# Designing a minibinder against S-adenosylmethionine tRNA ribosyltransferase

This site on bacterial S-adenosylmethionine tRNA ribosyltransferase posed a mixed chemical problem. A binder had to accommodate several arginines interspersed with acidic residues, while also covering a tryptophan, a methionine and glycine-containing loops that offered few side chains to grip. All structures and binding outcomes here came from computational prediction rather than measurement.

Target sequence: MGRAIRTEDDAARSTAAHAERTCASCGRRMPANAGPETKWCSDACRRHKVDDTDRHLERTIDALLDARAATSTICPSDAARAIGGDTWRDLMEPARRAARRMVARGEVEITQGGSVVDPSTAKGPIRIRRPR

Starting binder, 94 residues: PTFREFYEDFWEIAEKLEKTGDKKEAYKLFEELIEKYYDILEGIKDKHDLKDLLMDMYEEYGPEEWDREEEYIFEEYAYDLAEIWEKYRRRRRQ

Backbone model:
Amino acid sequence: MGRAIRTEDDAARSTAAHAERTCASCGRRMPANAGPETKWCSDACRRHKVDDTDRHLERTIDALLDARAATSTICPSDAARAIGGDTWRDLMEPARRAARRMVARGEVEITQGGSVVDPSTAKGPIRIRRPR
Amino acid sequence: PTFREFYEDFWEIAEKLEKTGDKKEAYKLFEELIEKYYDILEGIKDKHDLKDLLMDMYEEYGPEEWDREEEYIFEEYAYDLAEIWEKYRRRRRQ
């Protein structure tokens, strides 16, 4: 029962996202000048490969969304606090990166003010939800 | 009372707490805040919904240019306020 239901707009967006390369670590679109075999957008991302904590954050985002109504959203802090407790601030950037990787795979959307935004350029607080 | 007034009053208390570290005074003020604005919060289902509402207010009323550290400070106290509100609501509903 976990199969996502997609609209024509979501299908077109998903197809475009699937065709575009994203950084294996931060989930942002690769720069236009990146070599075809390069997996990371920068040396910083290459040095900060996805680890067990990063995968745990992704699973936590999934679990939180699954526990809530299908139309509900979560903040990255919800996942960060679930794993890090009092150290959640250190996990905020990892949580935002986890969300972007999940967007790249079509698993979630990132919103601001209720509208889907481009994960690669969005600035400010974000929300995470299942695709419509 | 309005949601903007609620946001502004909340953030003033939170900023004072962040500067002074005086948790006892701030939490007392948070309880007074909750009582003052109780009616506009009546539709909130649980502490998670209140925290989410506070983050909506931060997005709407907060600074135009994002300050990541400031936003995380706001968010920490939003979780604190939501906890206090949940306890207050349980007492009042009885």
């Amino acid at each position: 029962m976990g199969r996502a239901i997609r609209t024509e707009d979501d299908a077109a967006r998903s197809t475009a996202a699937h065709a575009e390369r994203t950084c294996a670590s931060c989930g942002r679109r690769m720069p236009a000048n990146a070599g075809p075999e390069t997996k990371w957008c920068s040396d910083a991302c290459r040095r900060h490969k996805v680890d067990d904590t990063d995968r745990h954050l992704e699973r936590t985002i999934d679990a939180l969304l699954d526990a809530r109504a299908a139309t509900s959203t979560i903040c990255p802090s919800d996942a960060a606090r679930a794993i890090g407790g009092d150290t959640w601030r250190d996990l905020m950037e990892p949580a935002r990166r986890a969300a972007r990787r999940m967007v790249a795979r079509g698993e979630v959307e990132i919103t601001q003010g209720g509208s889907v935004v481009d994960p690669s350029t969005a600035k400010g607080p974000i929300r995470i939800r299942r695709p419509r | 009372p309005t949601f903007r007034e609620f946001y502004e009053d909340f953030w003033e208390i939170a900023e004072k707490l962040e500067k002074t570290g005086d948790k006892k005074e701030a939490y007392k003020l948070f309880e007074e805040l909750i009582e003052k604005y109780y009616d506009i919060l009546e539709g909130i289902k649980d502490k998670h919904d209140l925290k989410d509402l506070l983050m909506d207010m931060y997005e709407e009323y907060g600074p135009e240019e994002w300050d990541r550290e400031e936003e995380y400070i706001f968010e920490e106290y939003a979780y604190d306020l939501a906890e206090i509100w949940e306890k207050y609501r349980r007492r009042r509903r009885q």

The starting binder used its third and fourth helices and the loop between them. From helix 3, Lys51, Asp52 and Asp56 formed salt bridges with target Asp78, Arg68 and Arg127, respectively. Trp66, in the binder's loop, lay against target Arg96, Lys123 and Gly124, while helix 4 ran past target Ser77, Arg81, Trp88, Arg89 and Met92. Each variant was made from, and compared with, the best design so far, called the incumbent. Edits always refer to binder residues.

1. Lys51Glu, Asp56Phe and Trp66Tyr together were predicted to bind far more weakly than the starting design, which remained the incumbent. The variant could not be placed reliably, so its contacts were unknown. The edits reversed the charge facing target Asp78, removed an acid paired with target Arg127 and shrank the loop's aromatic ring. Any of these could have contributed.

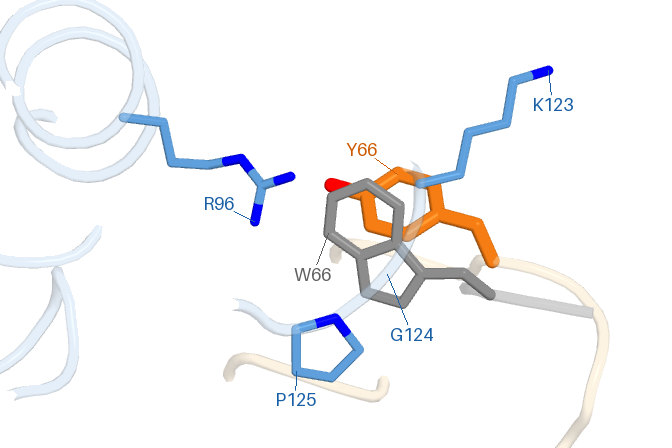
Trp66Tyr, with the variant laid onto the earlier pose, showing the old side chain in gray, the new one in orange and target Arg96, Lys123, Gly124 and Pro125 in blue. The close-ups each come from a single predicted structure, whose polar contacts are dashed; the text goes by what most predictions agree on, which may be fewer bonds.

2. Met55His, in helix 3, was predicted to bind more tightly and became the incumbent. Methionine had touched only target Cys75, whereas histidine reached Arg127 as well. A flat, polar ring plausibly suited a spot beside a guanidinium group. Nearby, binder His48 gained a hydrogen bond to target Arg68, and binder Asp52 formed a salt bridge with target Arg127 and no longer crowded the like-charged Asp78, although helix 4 gave up some contact.

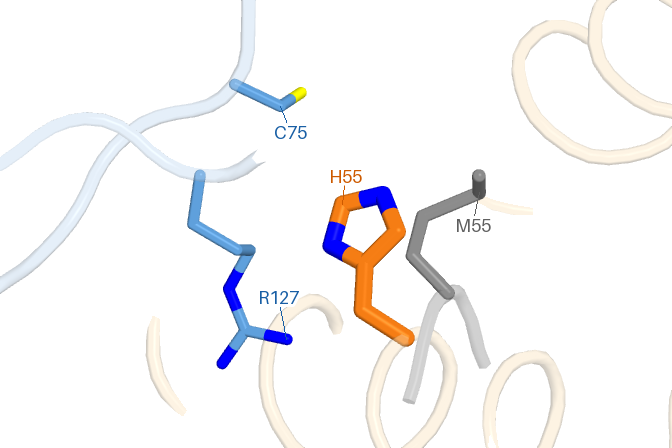
Met55His beside target Cys75 and Arg127.

3. With Trp66Tyr alone, predicted binding was far weaker. The indole had spanned target Arg96, Lys123 and Gly124, but the smaller phenol kept only Gly124. Binder Arg68 also lost its salt bridge to target Glu93, and binder Glu59 its hydrogen bond to the backbone of target Gly113. In this background, the smaller ring seemed to loosen the interface on both sides of the loop.

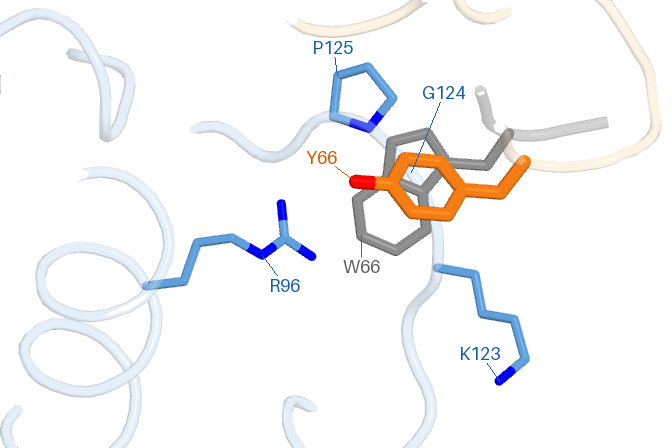
Trp66Tyr with target Arg96, Lys123, Gly124 and Pro125.

4. Tyr79His, in helix 4, left predicted binding about the same, and the incumbent stayed. Either ring rested against target Arg81, which suggested that histidine could do tyrosine's job here. Elsewhere, gains and losses apparently balanced: binder Asp46 found a salt bridge with target Arg68, for example, while binder Trp66 slipped off target Arg96.

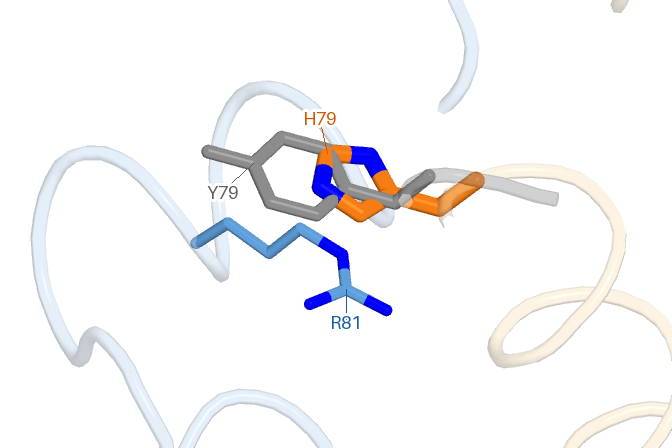
Tyr79His next to target Arg81.

5. The variant carrying Glu59Lys, Trp66Tyr and Tyr72Leu was predicted to bind much more weakly. In helix 3, Lys59 leaned on target Gln112, where glutamate had hydrogen-bonded to the Gly113 backbone. Tyr66 held target Lys123 and Gly124 but missed Arg96, and Leu72 in helix 4 kept tyrosine's target partners, Trp88, Arg89 and Met92. Since Trp66Tyr had already been costly alone, the effects of the other edits could not be separated.

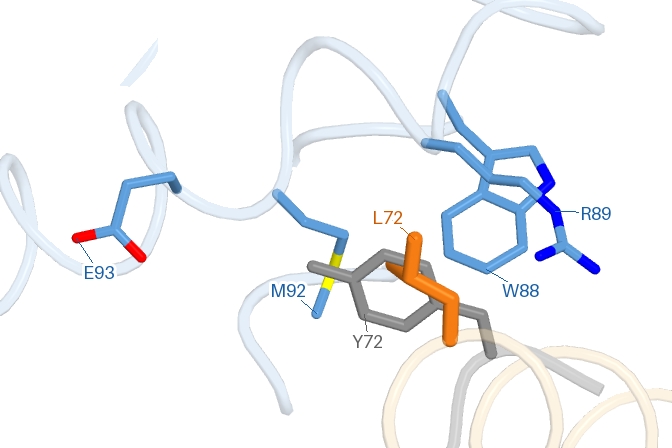
Tyr72Leu among target Trp88, Arg89, Met92 and Glu93.

6. Asp52Glu, in helix 3, made no appreciable difference to predicted binding and was not kept. The longer acid preserved the salt bridge to target Arg127 and added a hydrogen bond to the backbone of Thr73. The extra methylene was evidently tolerated, though its flexibility may have offset the new bond.

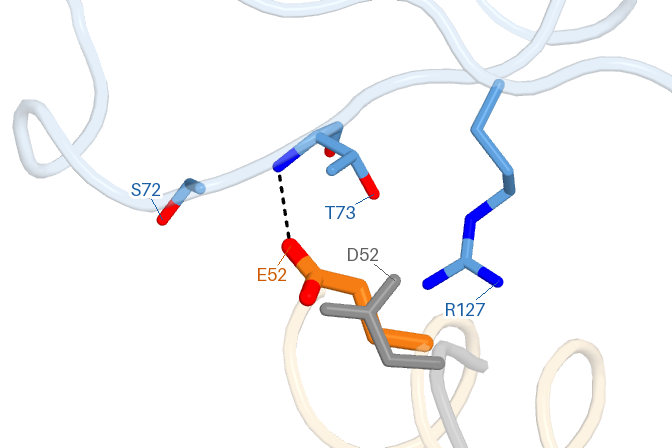
Asp52Glu with target Ser72, Thr73 and Arg127.

7. Shortening a helix 4 acid, Glu71Asp, weakened predicted binding sharply. Glutamate had rested on target Pro125, which aspartate only grazed. Binder Trp66 also lost target Arg96, and binder Glu75 lost a backbone hydrogen bond with target Arg81. As the charge was unchanged, reach was the likely issue, with glutamate's extra methylene supplying a surface for the proline ring.

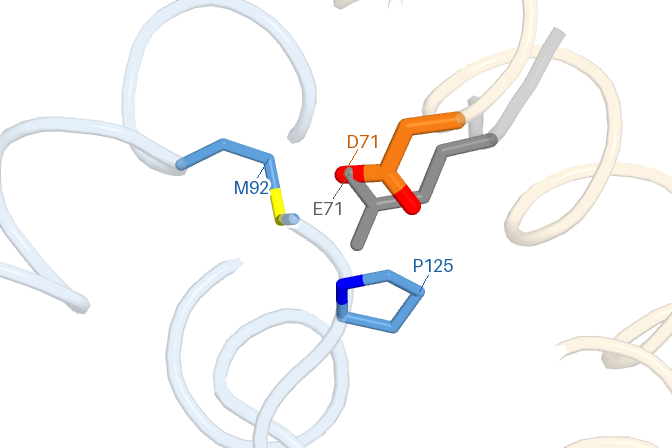
Glu71Asp near target Met92 and Pro125.

8. Asp56Gln, Glu71Trp and Tyr72Gln gave a variant expected to bind far more weakly. No dependable model of the complex emerged. Binder Asp56 had no persistent partner in the incumbent, so suspicion fell more on helix 4, where an indole might have crowded target Pro125 and glutamine removed the ring covering target Trp88, Arg89 and Met92. Neither possibility was tested alone.

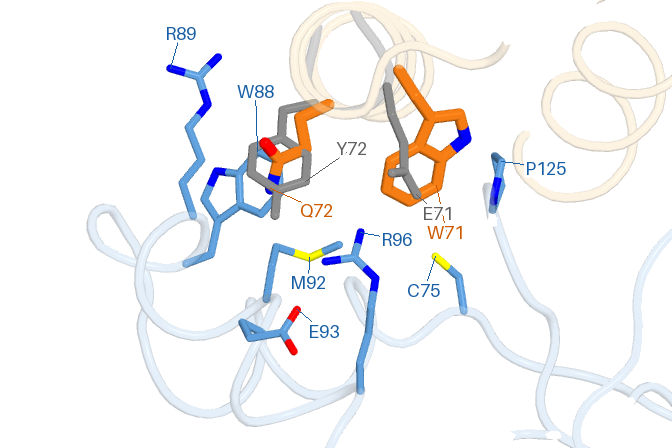
Tyr72Gln and Glu71Trp with target residues including Trp88, Arg89, Met92 and Pro125.

9. Predicted binding also fell steeply with Glu59Asp, Glu69Ser and Tyr79Phe. Asp59 kept the hydrogen bond to the backbone of target Gly113, Phe79 still lay on target Arg81, and Ser69 in helix 4 gave up only a glancing contact with target Arg89. Binder Trp66 lost target Arg96, but binder Glu71 gained a salt bridge to it. These contacts did not explain so large a drop.

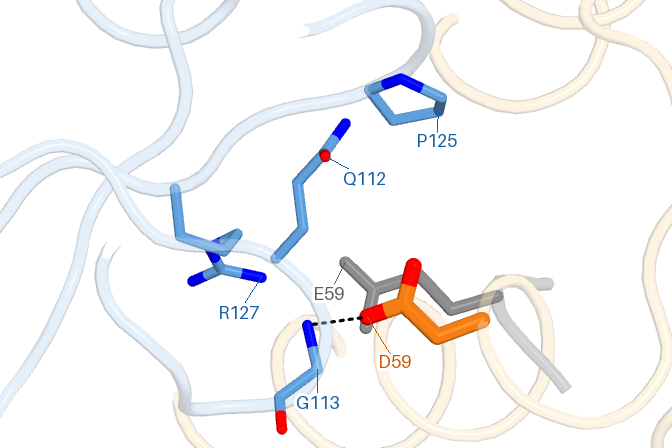
Glu59Asp with target Gln112, Gly113, Pro125 and Arg127.

10. Met57Leu, in helix 3, was predicted to bind about as tightly as the incumbent and was not carried forward. Neither side chain made lasting contact with the target, so this exchange of similar hydrophobic residues probably had little to disturb.

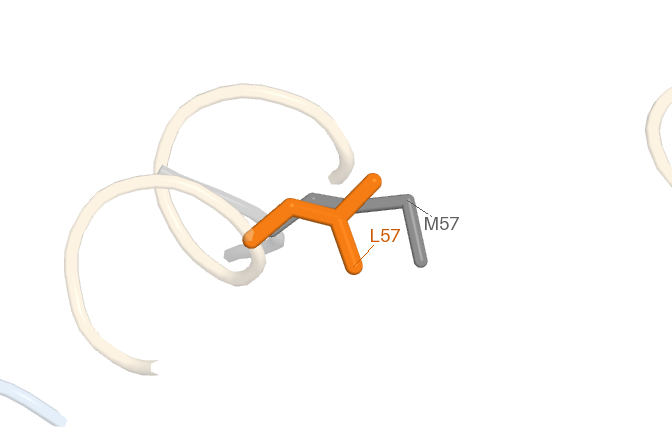
Met57Leu, with no target residue close enough to be drawn.

11. Trp66Glu was predicted to bind far more weakly. Glutamate retained contact with target Lys123 but lost Arg96 and Gly124. An acid might seem a natural partner for the two basic residues, yet the result suggested that a broad ring lying along the target's backbone mattered more than complementary charge. A new salt bridge from binder Glu71 to target Arg96 did not compensate.

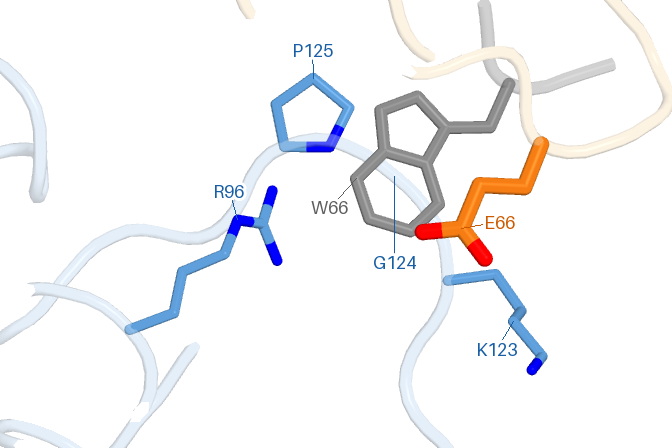
Trp66Glu beside target Arg96, Lys123, Gly124 and Pro125.

12. Glu76Trp, in helix 4, made modelled binding much weaker. The salt bridge to target Arg89 gave way to packing against Trp88 and Arg89, and farther off, binder Lys51 lost its salt bridge with target Asp78. Added surface was apparently a poor substitute for the charge pair, and the bulky ring may have shifted the binder.

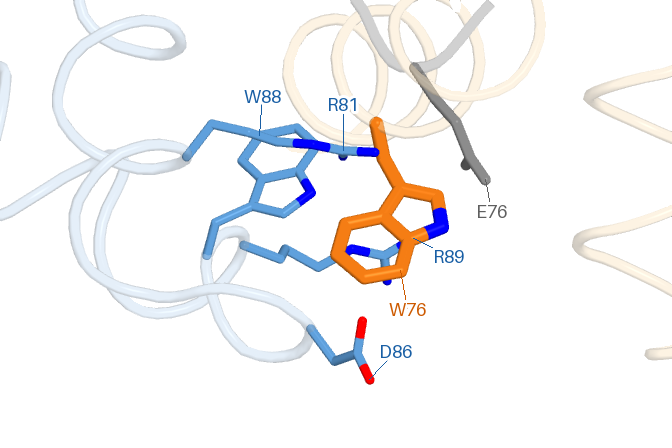
Glu76Trp with target Arg81, Asp86, Trp88 and Arg89.

13. Asp52Glu, Trp66Tyr and Tyr79His together were predicted to bind more tightly, and all three joined His55 in the new incumbent. Glu52 hydrogen-bonded to target Thr73 and lay against Arg127 in place of the former salt bridge. Tyr66 covered target Lys123 and Gly124 without reaching Arg96, and His79 stayed on target Arg81. Binder Lys51 gained a hydrogen bond to target Ser77 and binder His55 reached target Pro125, while binder Glu59 lost its bond to target Gly113. Singly, on the same incumbent, two of these edits had been neutral and Trp66Tyr strongly unfavorable. The gain therefore depended on combining edits, perhaps through a small reseating of the binder that suited the tyrosine.

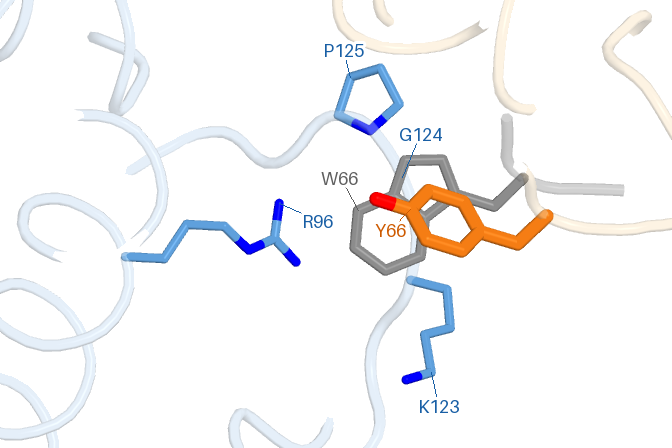
Trp66Tyr alongside target Arg96, Lys123, Gly124 and Pro125.

14. Glu59Lys alone was predicted to bind far more weakly than the new incumbent. Glutamate had nestled against target Gln112 and Gly113, but the lysine variant found no convincing position on the target. Repulsion from this arginine-rich surface was a plausible cause, though there were no new contacts to confirm it.

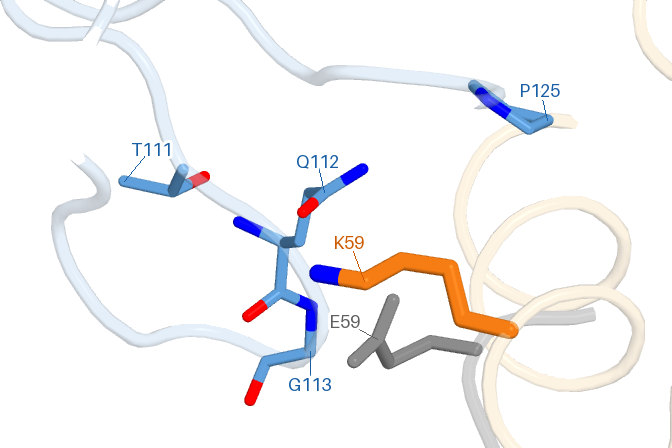
Glu59Lys, with the variant laid onto the earlier pose, near target Thr111, Gln112, Gly113 and Pro125.

15. With Glu76His, computed binding was much weaker. Histidine made no stable contact to replace the salt bridge with target Arg89, and binder His55 lost a hydrogen bond to target Arg127. Taken with the tryptophan variant, this pointed to a need for the carboxylate at binder position 76.

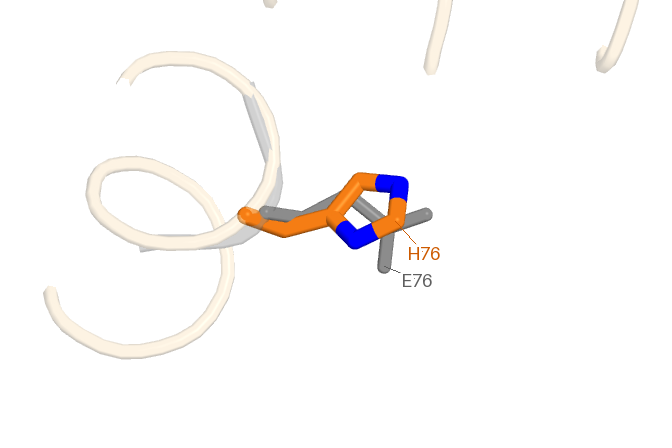
Glu76His, with the old binder laid onto the new pose and no target residue near enough to be drawn.

16. Tyr66Asn, in the loop, was expected to bind far more weakly, leaving the incumbent in place. Tyrosine had covered target Lys123 and Gly124, whereas the asparagine variant could not be positioned with confidence. Like glutamate before it, the small amide probably lacked the flat surface that this stretch of target called for.

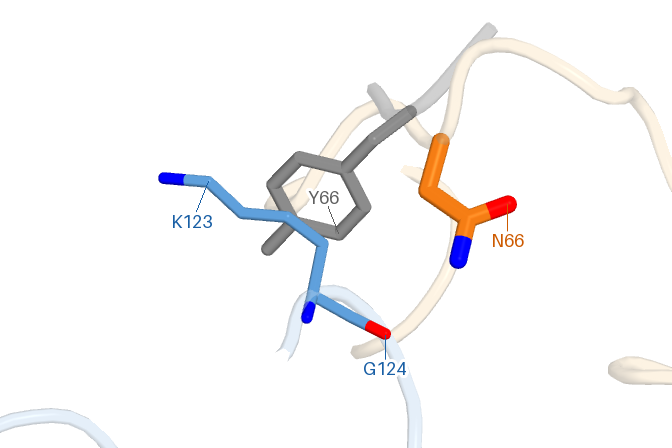
Tyr66Asn, with the variant laid onto the earlier pose, beside target Lys123 and Gly124.

The best design was variant 13, which differed from the start by Asp52Glu, Met55His, Trp66Tyr and Tyr79His. It was predicted to bind far more tightly than the starting binder, and its interface was modelled with confidence.

Final sequence: PTFREFYEDFWEIAEKLEKTGDKKEAYKLFEELIEKYYDILEGIKDKHDLKELLHDMYEEYGPEEYDREEEYIFEEYAHDLAEIWEKYRRRRRQ

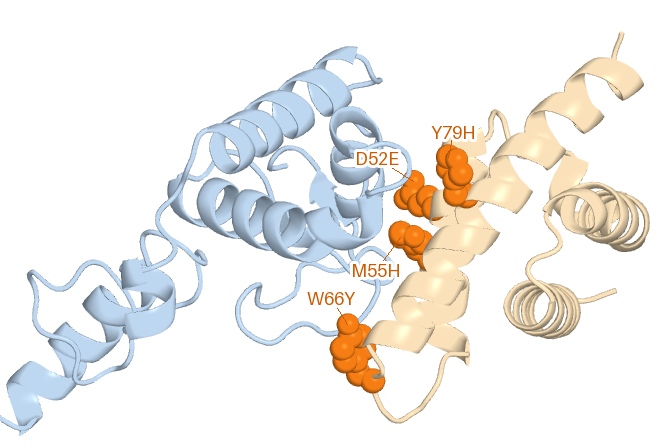
The whole final complex, with the target in pale blue, the binder in pale orange and the side chains that differ from the start as orange spheres.

Overall, the predictions favored a binder that covered the target's Lys123 to Arg127 segment with rings and long side chains. That meant histidine at binder position 55, against target Cys75, Pro125 and Arg127, and glutamate at 71, long enough to lie on target Pro125. Binder position 66 needed an aromatic ring, with tyrosine favored only in the company of Glu52 and His79. Taken singly, position 52 accepted either acid beside target Arg127, and position 79 accepted tyrosine or histidine against target Arg81.

Around that center, the predictions favored binder Glu76 paired with target Arg89. The best design also kept binder Lys51 opposite target Asp78 and binder Tyr72 over target Arg89 and Met92, although neither was edited alone. The changes to avoid, by the same predictions, were lysine at binder position 59, a small polar or acidic residue at 66, a shorter acid at 71 and a ring in place of the acid at 76.